# Editing an antibody Fv against a Clostridiaceae ferredoxin

The target was a ferredoxin from Clostridiaceae, possibly a single domain of it. The site spanned a helix, strands and loops, mixing acidic, basic and hydrophobic side chains.

Target sequence: MKLSIEIANMKTNKDINNVKYAITVKEGILACEVKEKRVVSIVFDNYSLTKDDIIDAIEENGYIVTNVL

Starting Fv: VH: EVQLVESGPALVKPTQTLTLTCSFSGFSLNTRGLAISWIRQPPGKALEWLALITLGNKATYITYSSSLKTRLTISKDTSKSQVVLTMTNMDPVDTATYYCARQVFSSLASDWYLDLWGRGTLVTVSS VL: QPVLTQPPSASGTPGQRVTISCSGSSSNIGSFGVSWYQQVPGTAPKLLIYGDNNRASGVPDRFSGSKSATSASLAISGLQSEDEADYYCAAEDSSDDDAAVFGGGTKLTVL

Here is the predicted structure of the unmutated complex.
Amino acid sequence: MKLSIEIANMKTNKDINNVKYAITVKEGILACEVKEKRVVSIVFDNYSLTKDDIIDAIEENGYIVTNVL
Amino acid sequence: EVQLVESGPALVKPTQTLTLTCSFSGFSLNTRGLAISWIRQPPGKALEWLALITLGNKATYITYSSSLKTRLTISKDTSKSQVVLTMTNMDPVDTATYYCARQVFSSLASDWYLDLWGRGTLVTVSS
Amino acid sequence: QPVLTQPPSASGTPGQRVTISCSGSSSNIGSFGVSWYQQVPGTAPKLLIYGDNNRASGVPDRFSGSKSATSASLAISGLQSEDEADYYCAAEDSSDDDAAVFGGGTKLTVL
């Protein structure tokens, strides 16, 4: 399953690395990359993870989700 | 009506700690991408951004000016609709008008900007 | 020194068009949107433009913004005496955690 998330305070390389780490430590993540400004793109196994699980992981690490694309 | 009002001392002595309060009203705190920033302006000089704190119900995000971060602390009390800025070790060069402002994120622009400003409060640092 | 460079002053006569430049780098203007603020002497700044070229609510359409590479421009057409103010550009910078970096400001005089 594919998911793209806009994160308003993801700006520096440190932010990108922090967001990627928060997502990829979860079991069921297949791919995670940032190709556009403030947007992370994720491929995940939706039998083991939900969209809300991924969004919660981002927000719990202090990042602001403003859109799901 | 959306309002932001700064309060704090007009006069501070060198080495003292400045505490400023931003009281805000008239807008929902449930909107994502909503923050309060502090900006200062020395007399006759340019604007300088100091700190940001988010107002949302999820985890709080805080960031500080890279040049001043060791002197700044920002906190909020959303039940009182207040944000507090503390700046340590004040010096005469810190004399400025201090503004609080609402900083918002627009998904359309994919960008942050300061859409509403308080009237400012002048803080003079003198011996 | 401000991260973003603006001319310290500009001038025009009523009815004319004036532009104010804002020079930055690939880490700020080249990567993030530019906002513009008007400050009438003795008052707080007011948002004019955000995201390079979007006018804030209530801002007349004679104010416009544009960007090319690492330089931004605020244009004011049909200049009026009430436009006499200081103008600041601002943007984020990818090299630090600052939520905004400001230009040095431009004092616009209406002759």

Every structure and binding outcome here was computed, not measured. Numbering is sequential along each chain; binder residues carry VH or VL, and unprefixed residues are the target's.

Initially, VH R32 formed a salt bridge with E59, VH Y61 lay against N9, and CDR-H3 covered E6, A8, R38, I64 and T66. The VL loops gathered around K11, K37 and R38.

## Step 1: VH S107E, VL D96E and VL D97N

These edits sharply reduced predicted engagement relative to the starting design. VH S107 had hydrogen-bonded to E6, and VL D96 had made a backbone hydrogen bond with K11. A glutamate beside E6 may have been repelled, but the variant had no reliable pose to check.

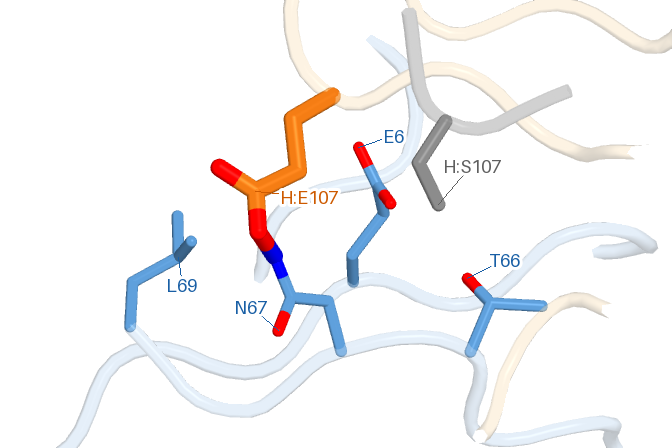
VH S107E near target E6 and T66, with the old side chain gray, the new one orange and target residues blue. Throughout, dashed lines are the polar contacts of just the one model drawn; only those that persist from model to model count as bonds in the text.

## Step 2: VH A59M and VL F32H

According to the prediction, this variant bound worse than the working design, still the original Fv. VH M59 packed against E59, and VL H32 hydrogen-bonded to R38. However, the phenylalanine's packing across K11, K37 and R38 vanished, and VH W112 lost its hold on I64. The polar bond may have been a poor trade for that coverage.

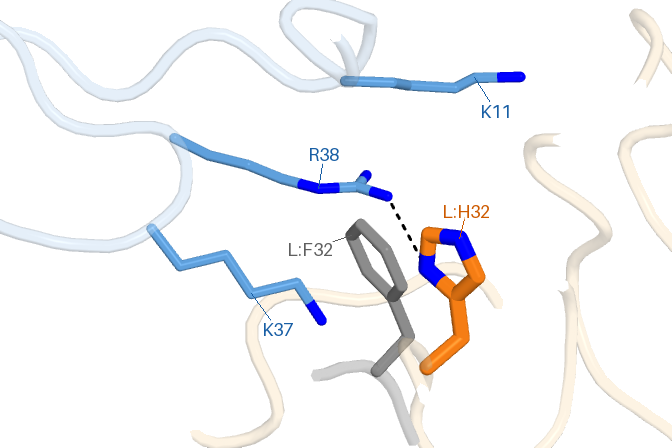
VL F32H with target K11, K37 and R38.

## Step 3: VL D97G and VL D98S

Against the working design, this pair gave weaker modelled binding. VL D97 had only grazed the target, but the backbone hydrogen bonds from VL D98 and neighboring VL D96 to K11 both disappeared. Removing the aspartates probably changed the loop's shape or its attraction to the lysine.

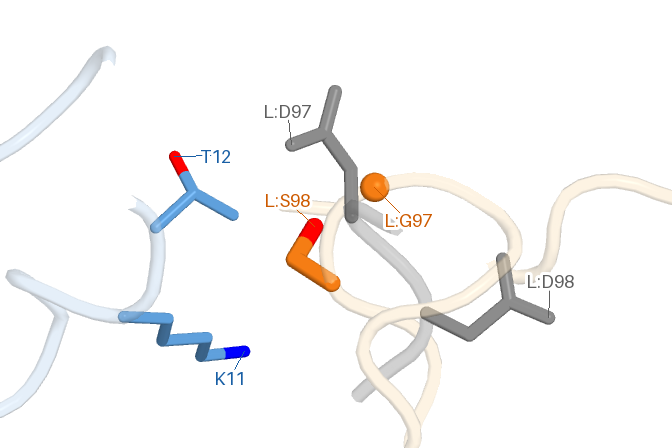
VL D97G and VL D98S with target K11 and T12.

## Step 4: VH A59R, VH D111G and VL S31G

Introduced together, these edits improved predicted affinity and became the working design. VH A59 had hardly reached the target, whereas the arginine packed along E59 and E60, a plausible match of a long, positive side chain to an acidic helix. Neither glycine made much contact. VH N57 gained a hydrogen bond to E59 and VH R32 settled against V65 and T66, although VH W112 lost its bond to the A8 backbone. No single edit could be credited.

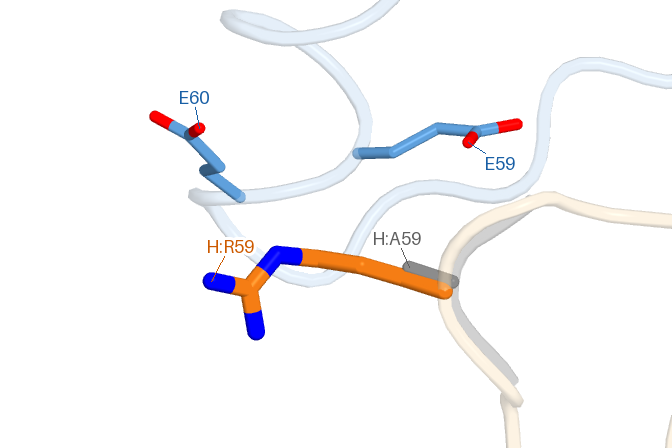
VH A59R with target E59 and E60, the old binder overlaid on the new pose.

## Step 5: VH N57G, VH F105Y and VH S106D

This set rendered the binder less potent in the model. Glycine gave up VH N57's hydrogen bonds to E59 and the V65 backbone. VH Y105 bonded to R38 but no longer packed against E6, and VH D106 lost the serine's light touch on E6, possibly through repulsion.

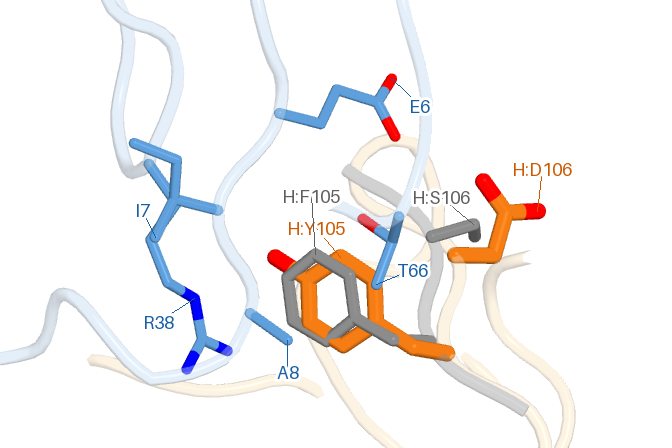
VH F105Y and VH S106D with target E6, A8, R38 and T66.

## Step 6: VH G33N and VH Y61I

The predicted effect on engagement was a reduction. VH position 33 stayed marginal. VH I61 packed against E59 and G62 through I64, but abandoned N9, which the tyrosine had both covered and hydrogen-bonded. Hydrophobic contact alone apparently did not replace a ring with a hydroxyl.

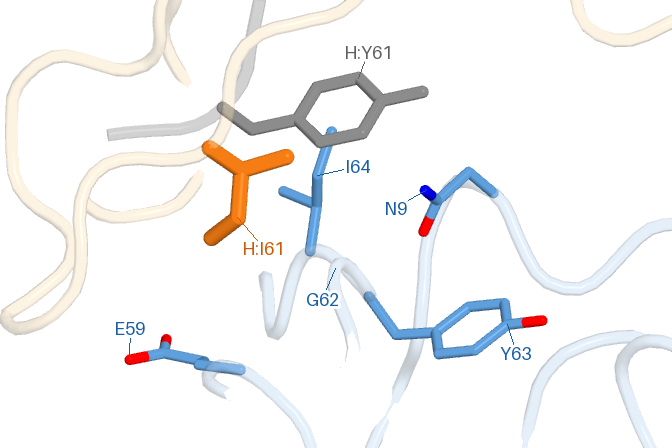
VH Y61I with target N9, E59, G62, Y63 and I64.

## Step 7: VH R59K, VH F105I and VH S110D

The variant was predicted to bind worse than the working design. VH K59 kept the charge and contact with E59 but missed E60. VH I105 packed only against I64, leaving the E6, A8, R38 and T66 surface that the broad ring had spanned. VH D110 lost the serine's backbone hydrogen bond with R38.

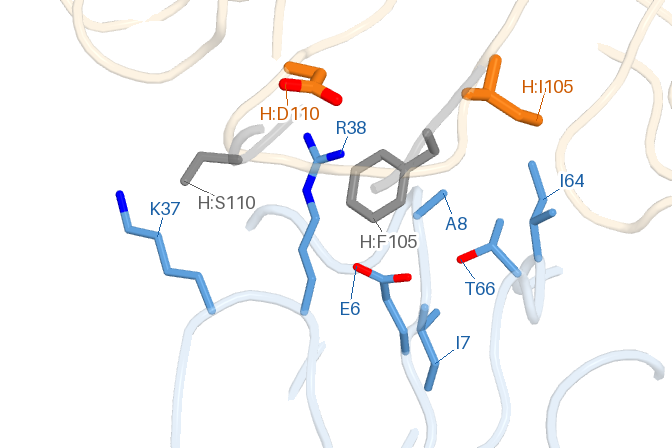
VH F105I and VH S110D with target E6, A8, R38, I64 and T66.

## Step 8: VL F32E and VL E92Y

Next to the working design, modelled binding was much weaker. The edits effectively swapped a ring and an acid: VL E32 formed salt bridges with K11 and R38, while VL Y92 lost those same bridges and merely packed against K11. VH Y61 also left N9. Placement of the charge and ring seemed to matter beyond simply having both.

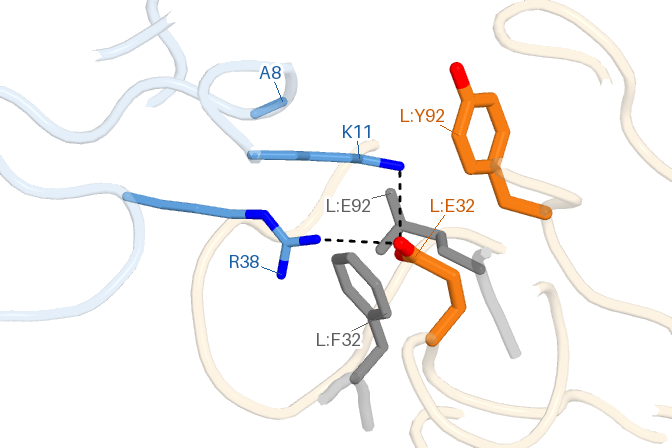
VL F32E and VL E92Y with target A8, K11 and R38.

## Step 9: VH S106R, VH G111Y and VL D93N

With these edits in, predicted affinity was badly compromised. Neither larger VH side chain found a firm contact, and VL N93 lost the aspartate's backbone hydrogen bond with K11. VH F105 slipped off E6 and R38, and VH S110 lost its bond to R38, suggesting that added bulk disturbed CDR-H3.

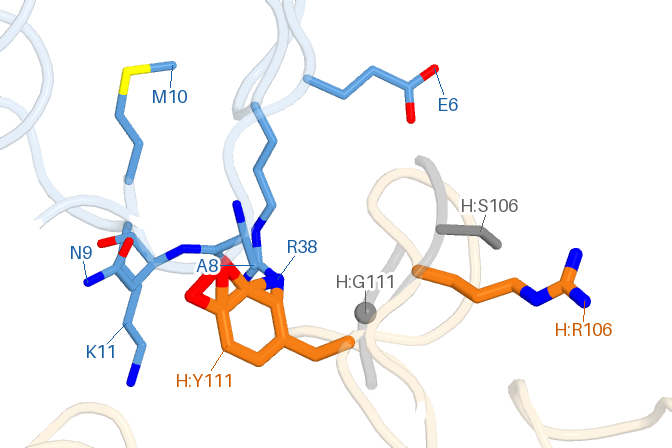
VH G111Y and VH S106R with target E6, A8, K11 and R38.

## Step 10: VH R59S and VL S94D

This pair left the binder far less potent in the prediction. VL D94 gained a salt bridge with K37, and VH S59 bonded to the E59 backbone. But the arginine's packing along E59 and E60 went, as did VH N57's hydrogen bonds, which probably outweighed the gains.

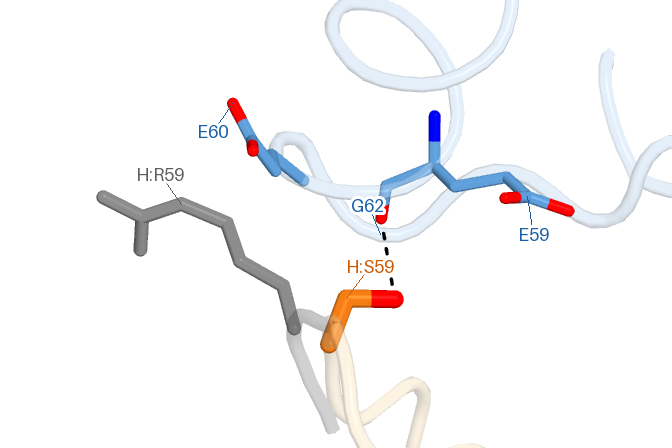
VH R59S with target E59, E60 and G62, the old binder overlaid on the new pose.

## Step 11: VH S106T and VH L108I

Computed engagement was greatly reduced. Both positions only brushed the target before and after, and VH Y61 lost its hydrogen bond to N9. The contacts did not explain so large a drop, though beta-branched side chains can restrict a loop's shape.

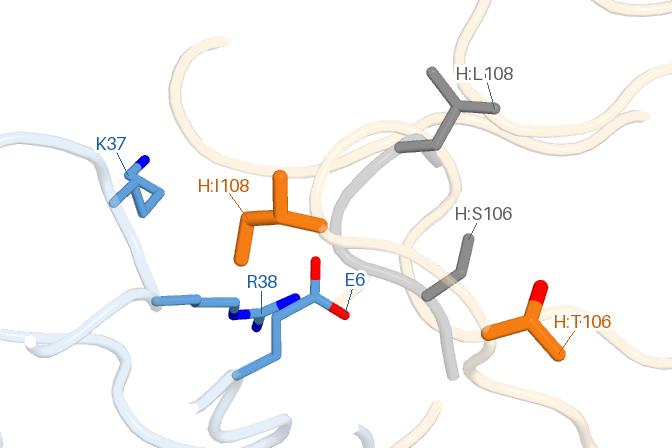
VH L108I and VH S106T with target E6, K37 and R38, the old binder overlaid on the new pose.

## Step 12: VH G56T and VH L108D

According to the prediction, this variant bound better, and it became the working design. Neither new side chain held a steady contact, and the leucine's faint touch on K37 disappeared. Nearby in CDR-H2, VH N57 gained packing against E59, and VH R59 a backbone hydrogen bond with it. Threonine may have steadied that loop, or aspartate may have suited the basic surroundings of K37; the edits were never separated.

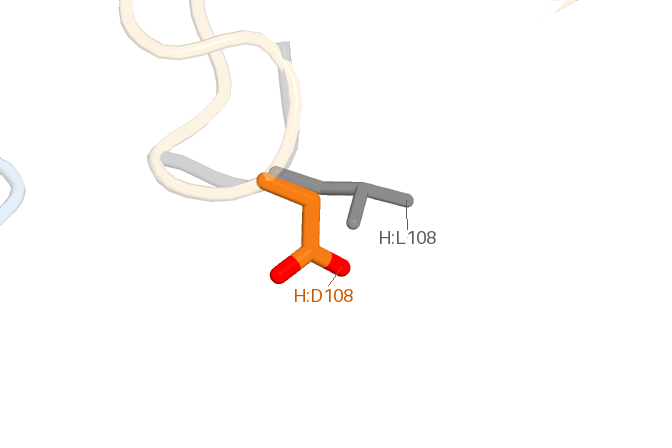
VH L108D, with no target residue close enough to draw.

## Step 13: VH R59Q, VH S106P and VL D96G

Compared with the new working design, expected binding was much weaker. VH Q59 kept the arginine's contacts but not its charge. VL G96 lost the backbone hydrogen bond with K11, VH Y61 left N9, and VH F105 left E6, perhaps because the adjacent proline reshaped CDR-H3.

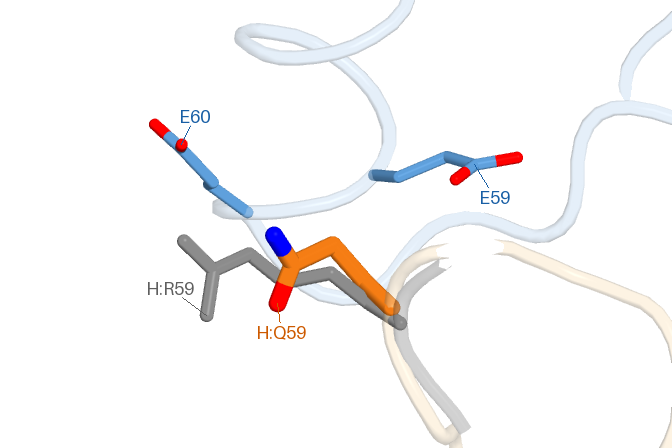
VH R59Q with target E59 and E60.

## Step 14: VH I36L and VH N57G

Introducing this pair compromised predicted affinity. VH position 36 had no steady target contact either way. Glycine removed the amide that had linked E59 and the V65 backbone, and the hydrogen bonds from VH R59 to E59 and VH Y61 to N9 went too, suggesting a looser CDR-H2.

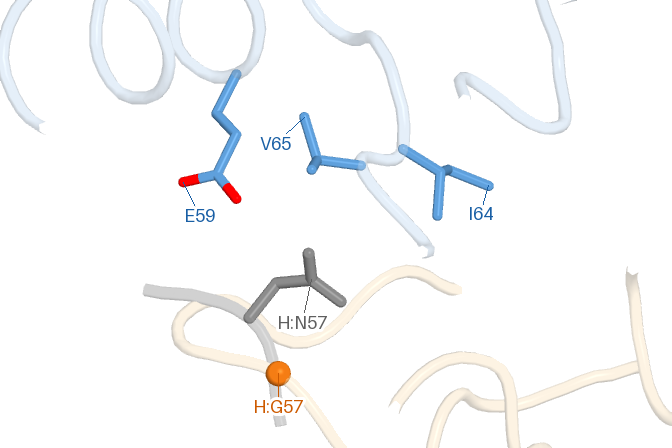
VH N57G with target E59, I64 and V65.

## Step 15: VH N57G, VH V104L and VL D96G

These edits made the binder much less potent in the model. VH position 104 stayed off the interface. The glycines gave up hydrogen bonds to E59, V65 and K11, so both VH and VL probably lost purchase at once.

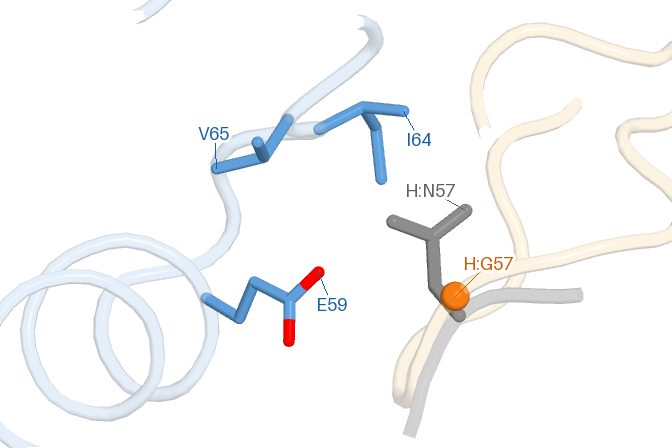
VH N57G beside target E59, I64 and V65.

## Step 16: VH Y61H, VH W112I and VL E92Q

Predicted engagement fell steeply, and no trustworthy pose emerged. The edits replaced the tyrosine on N9, the tryptophan over A8 and I64, and the glutamate bridging K11 and R38. Shrinking rings while removing a charge likely stripped away too much, but their shares were unknown.

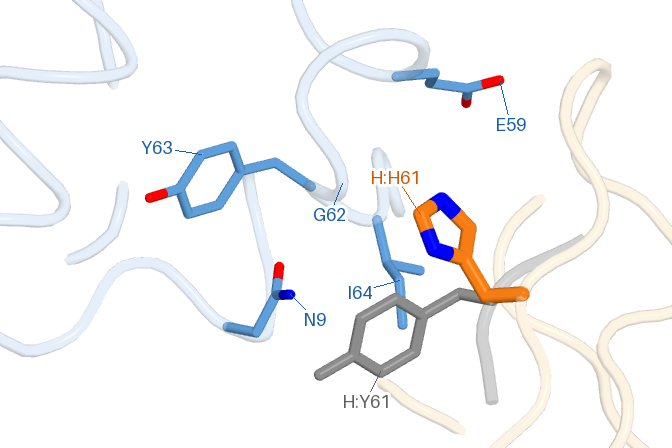
VH Y61H with target N9, E59, G62, Y63 and I64.

## Step 17: VH N57G and VH A109V

The model had this variant binding far worse than the working design. VH N57's bonds were lost again. VH V109, like the alanine, made no steady contact, yet VH S107 left K37 and VH W112 left I64, hinting that CDR-H3 had shifted.

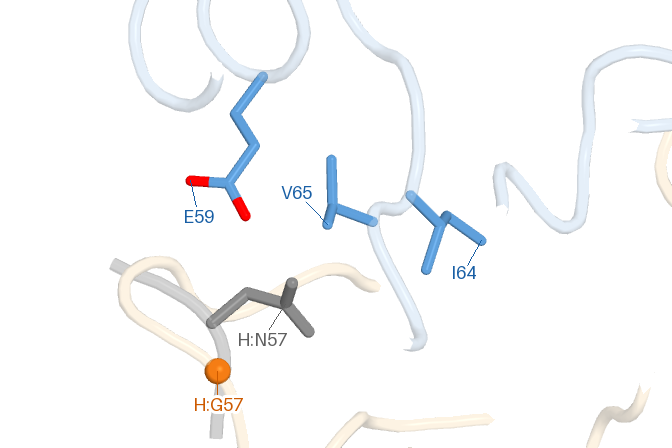
VH N57G near target E59, I64 and V65.

## Step 18: VH L55I and VL D96G

Versus the working design, predicted binding was weaker. VH position 55 remained out of steady contact. VL G96 lost the backbone hydrogen bond with K11, and VL E92 stopped packing there. Glycine keeps the backbone atoms, so the aspartate probably helped through loop shape or charge.

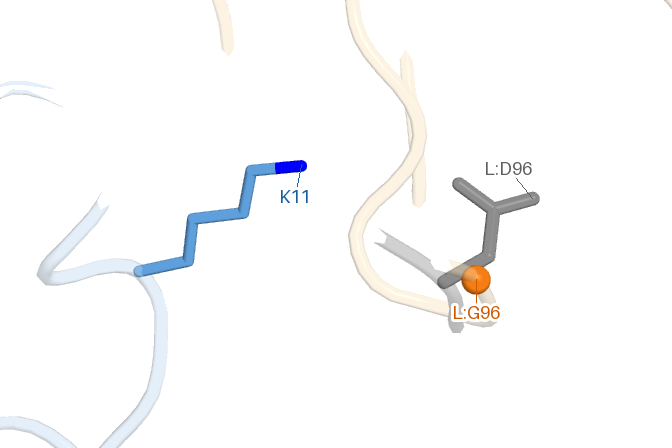
VL D96G with target K11.

## The resulting design

The step 12 design was best overall, carrying VH G56T, A59R, L108D and D111G plus VL S31G. It was predicted to bind far better than the start, with a confidently modelled interface.

Final Fv: VH: EVQLVESGPALVKPTQTLTLTCSFSGFSLNTRGLAISWIRQPPGKALEWLALITLTNKRTYITYSSSLKTRLTISKDTSKSQVVLTMTNMDPVDTATYYCARQVFSSDASGWYLDLWGRGTLVTVSS VL: QPVLTQPPSASGTPGQRVTISCSGSSSNIGGFGVSWYQQVPGTAPKLLIYGDNNRASGVPDRFSGSKSATSASLAISGLQSEDEADYYCAAEDSSDDDAAVFGGGTKLTVL

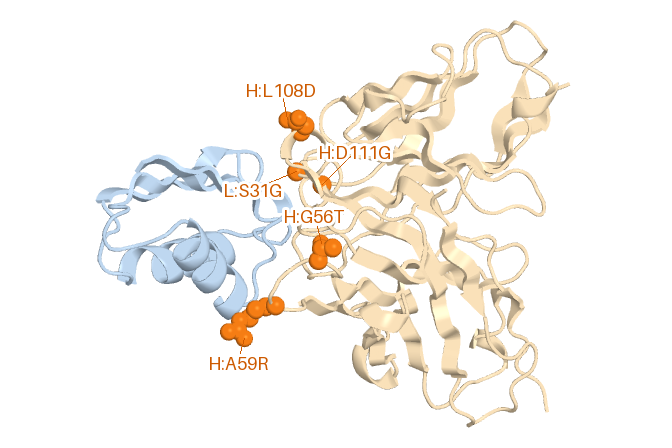
The final complex, with the target pale blue, the binder pale orange and side chains changed from the start as orange spheres.

## What this target wanted

Since edits always came in groups, these preferences are inferences. At the acidic helix, the predictions favored a long, positive VH R59 along E59 and E60, with VH N57's amide linking E59 to the V65 backbone. VH K58 paired with D56, and VH R32 lay over V65 and T66.

In the middle, they favored aromatics: VH Y61 on N9 and I64, VH F105 across E6, A8, R38 and T66, and VH W112 over A8 and I64. Small serines at VH 107 and 110 supplied hydrogen bonds to E6 and R38.

At K11 and R38, they favored VL F32's ring beside VL E92's charge, with VL D93, D96 and D98 presenting their backbone to K11.

They disfavored glycine at VH 57 or VL 96, smaller replacements for the aromatics, acids near E6, and changes to VH S106. A new salt bridge or hydrogen bond did not rescue variants that gave up established contacts.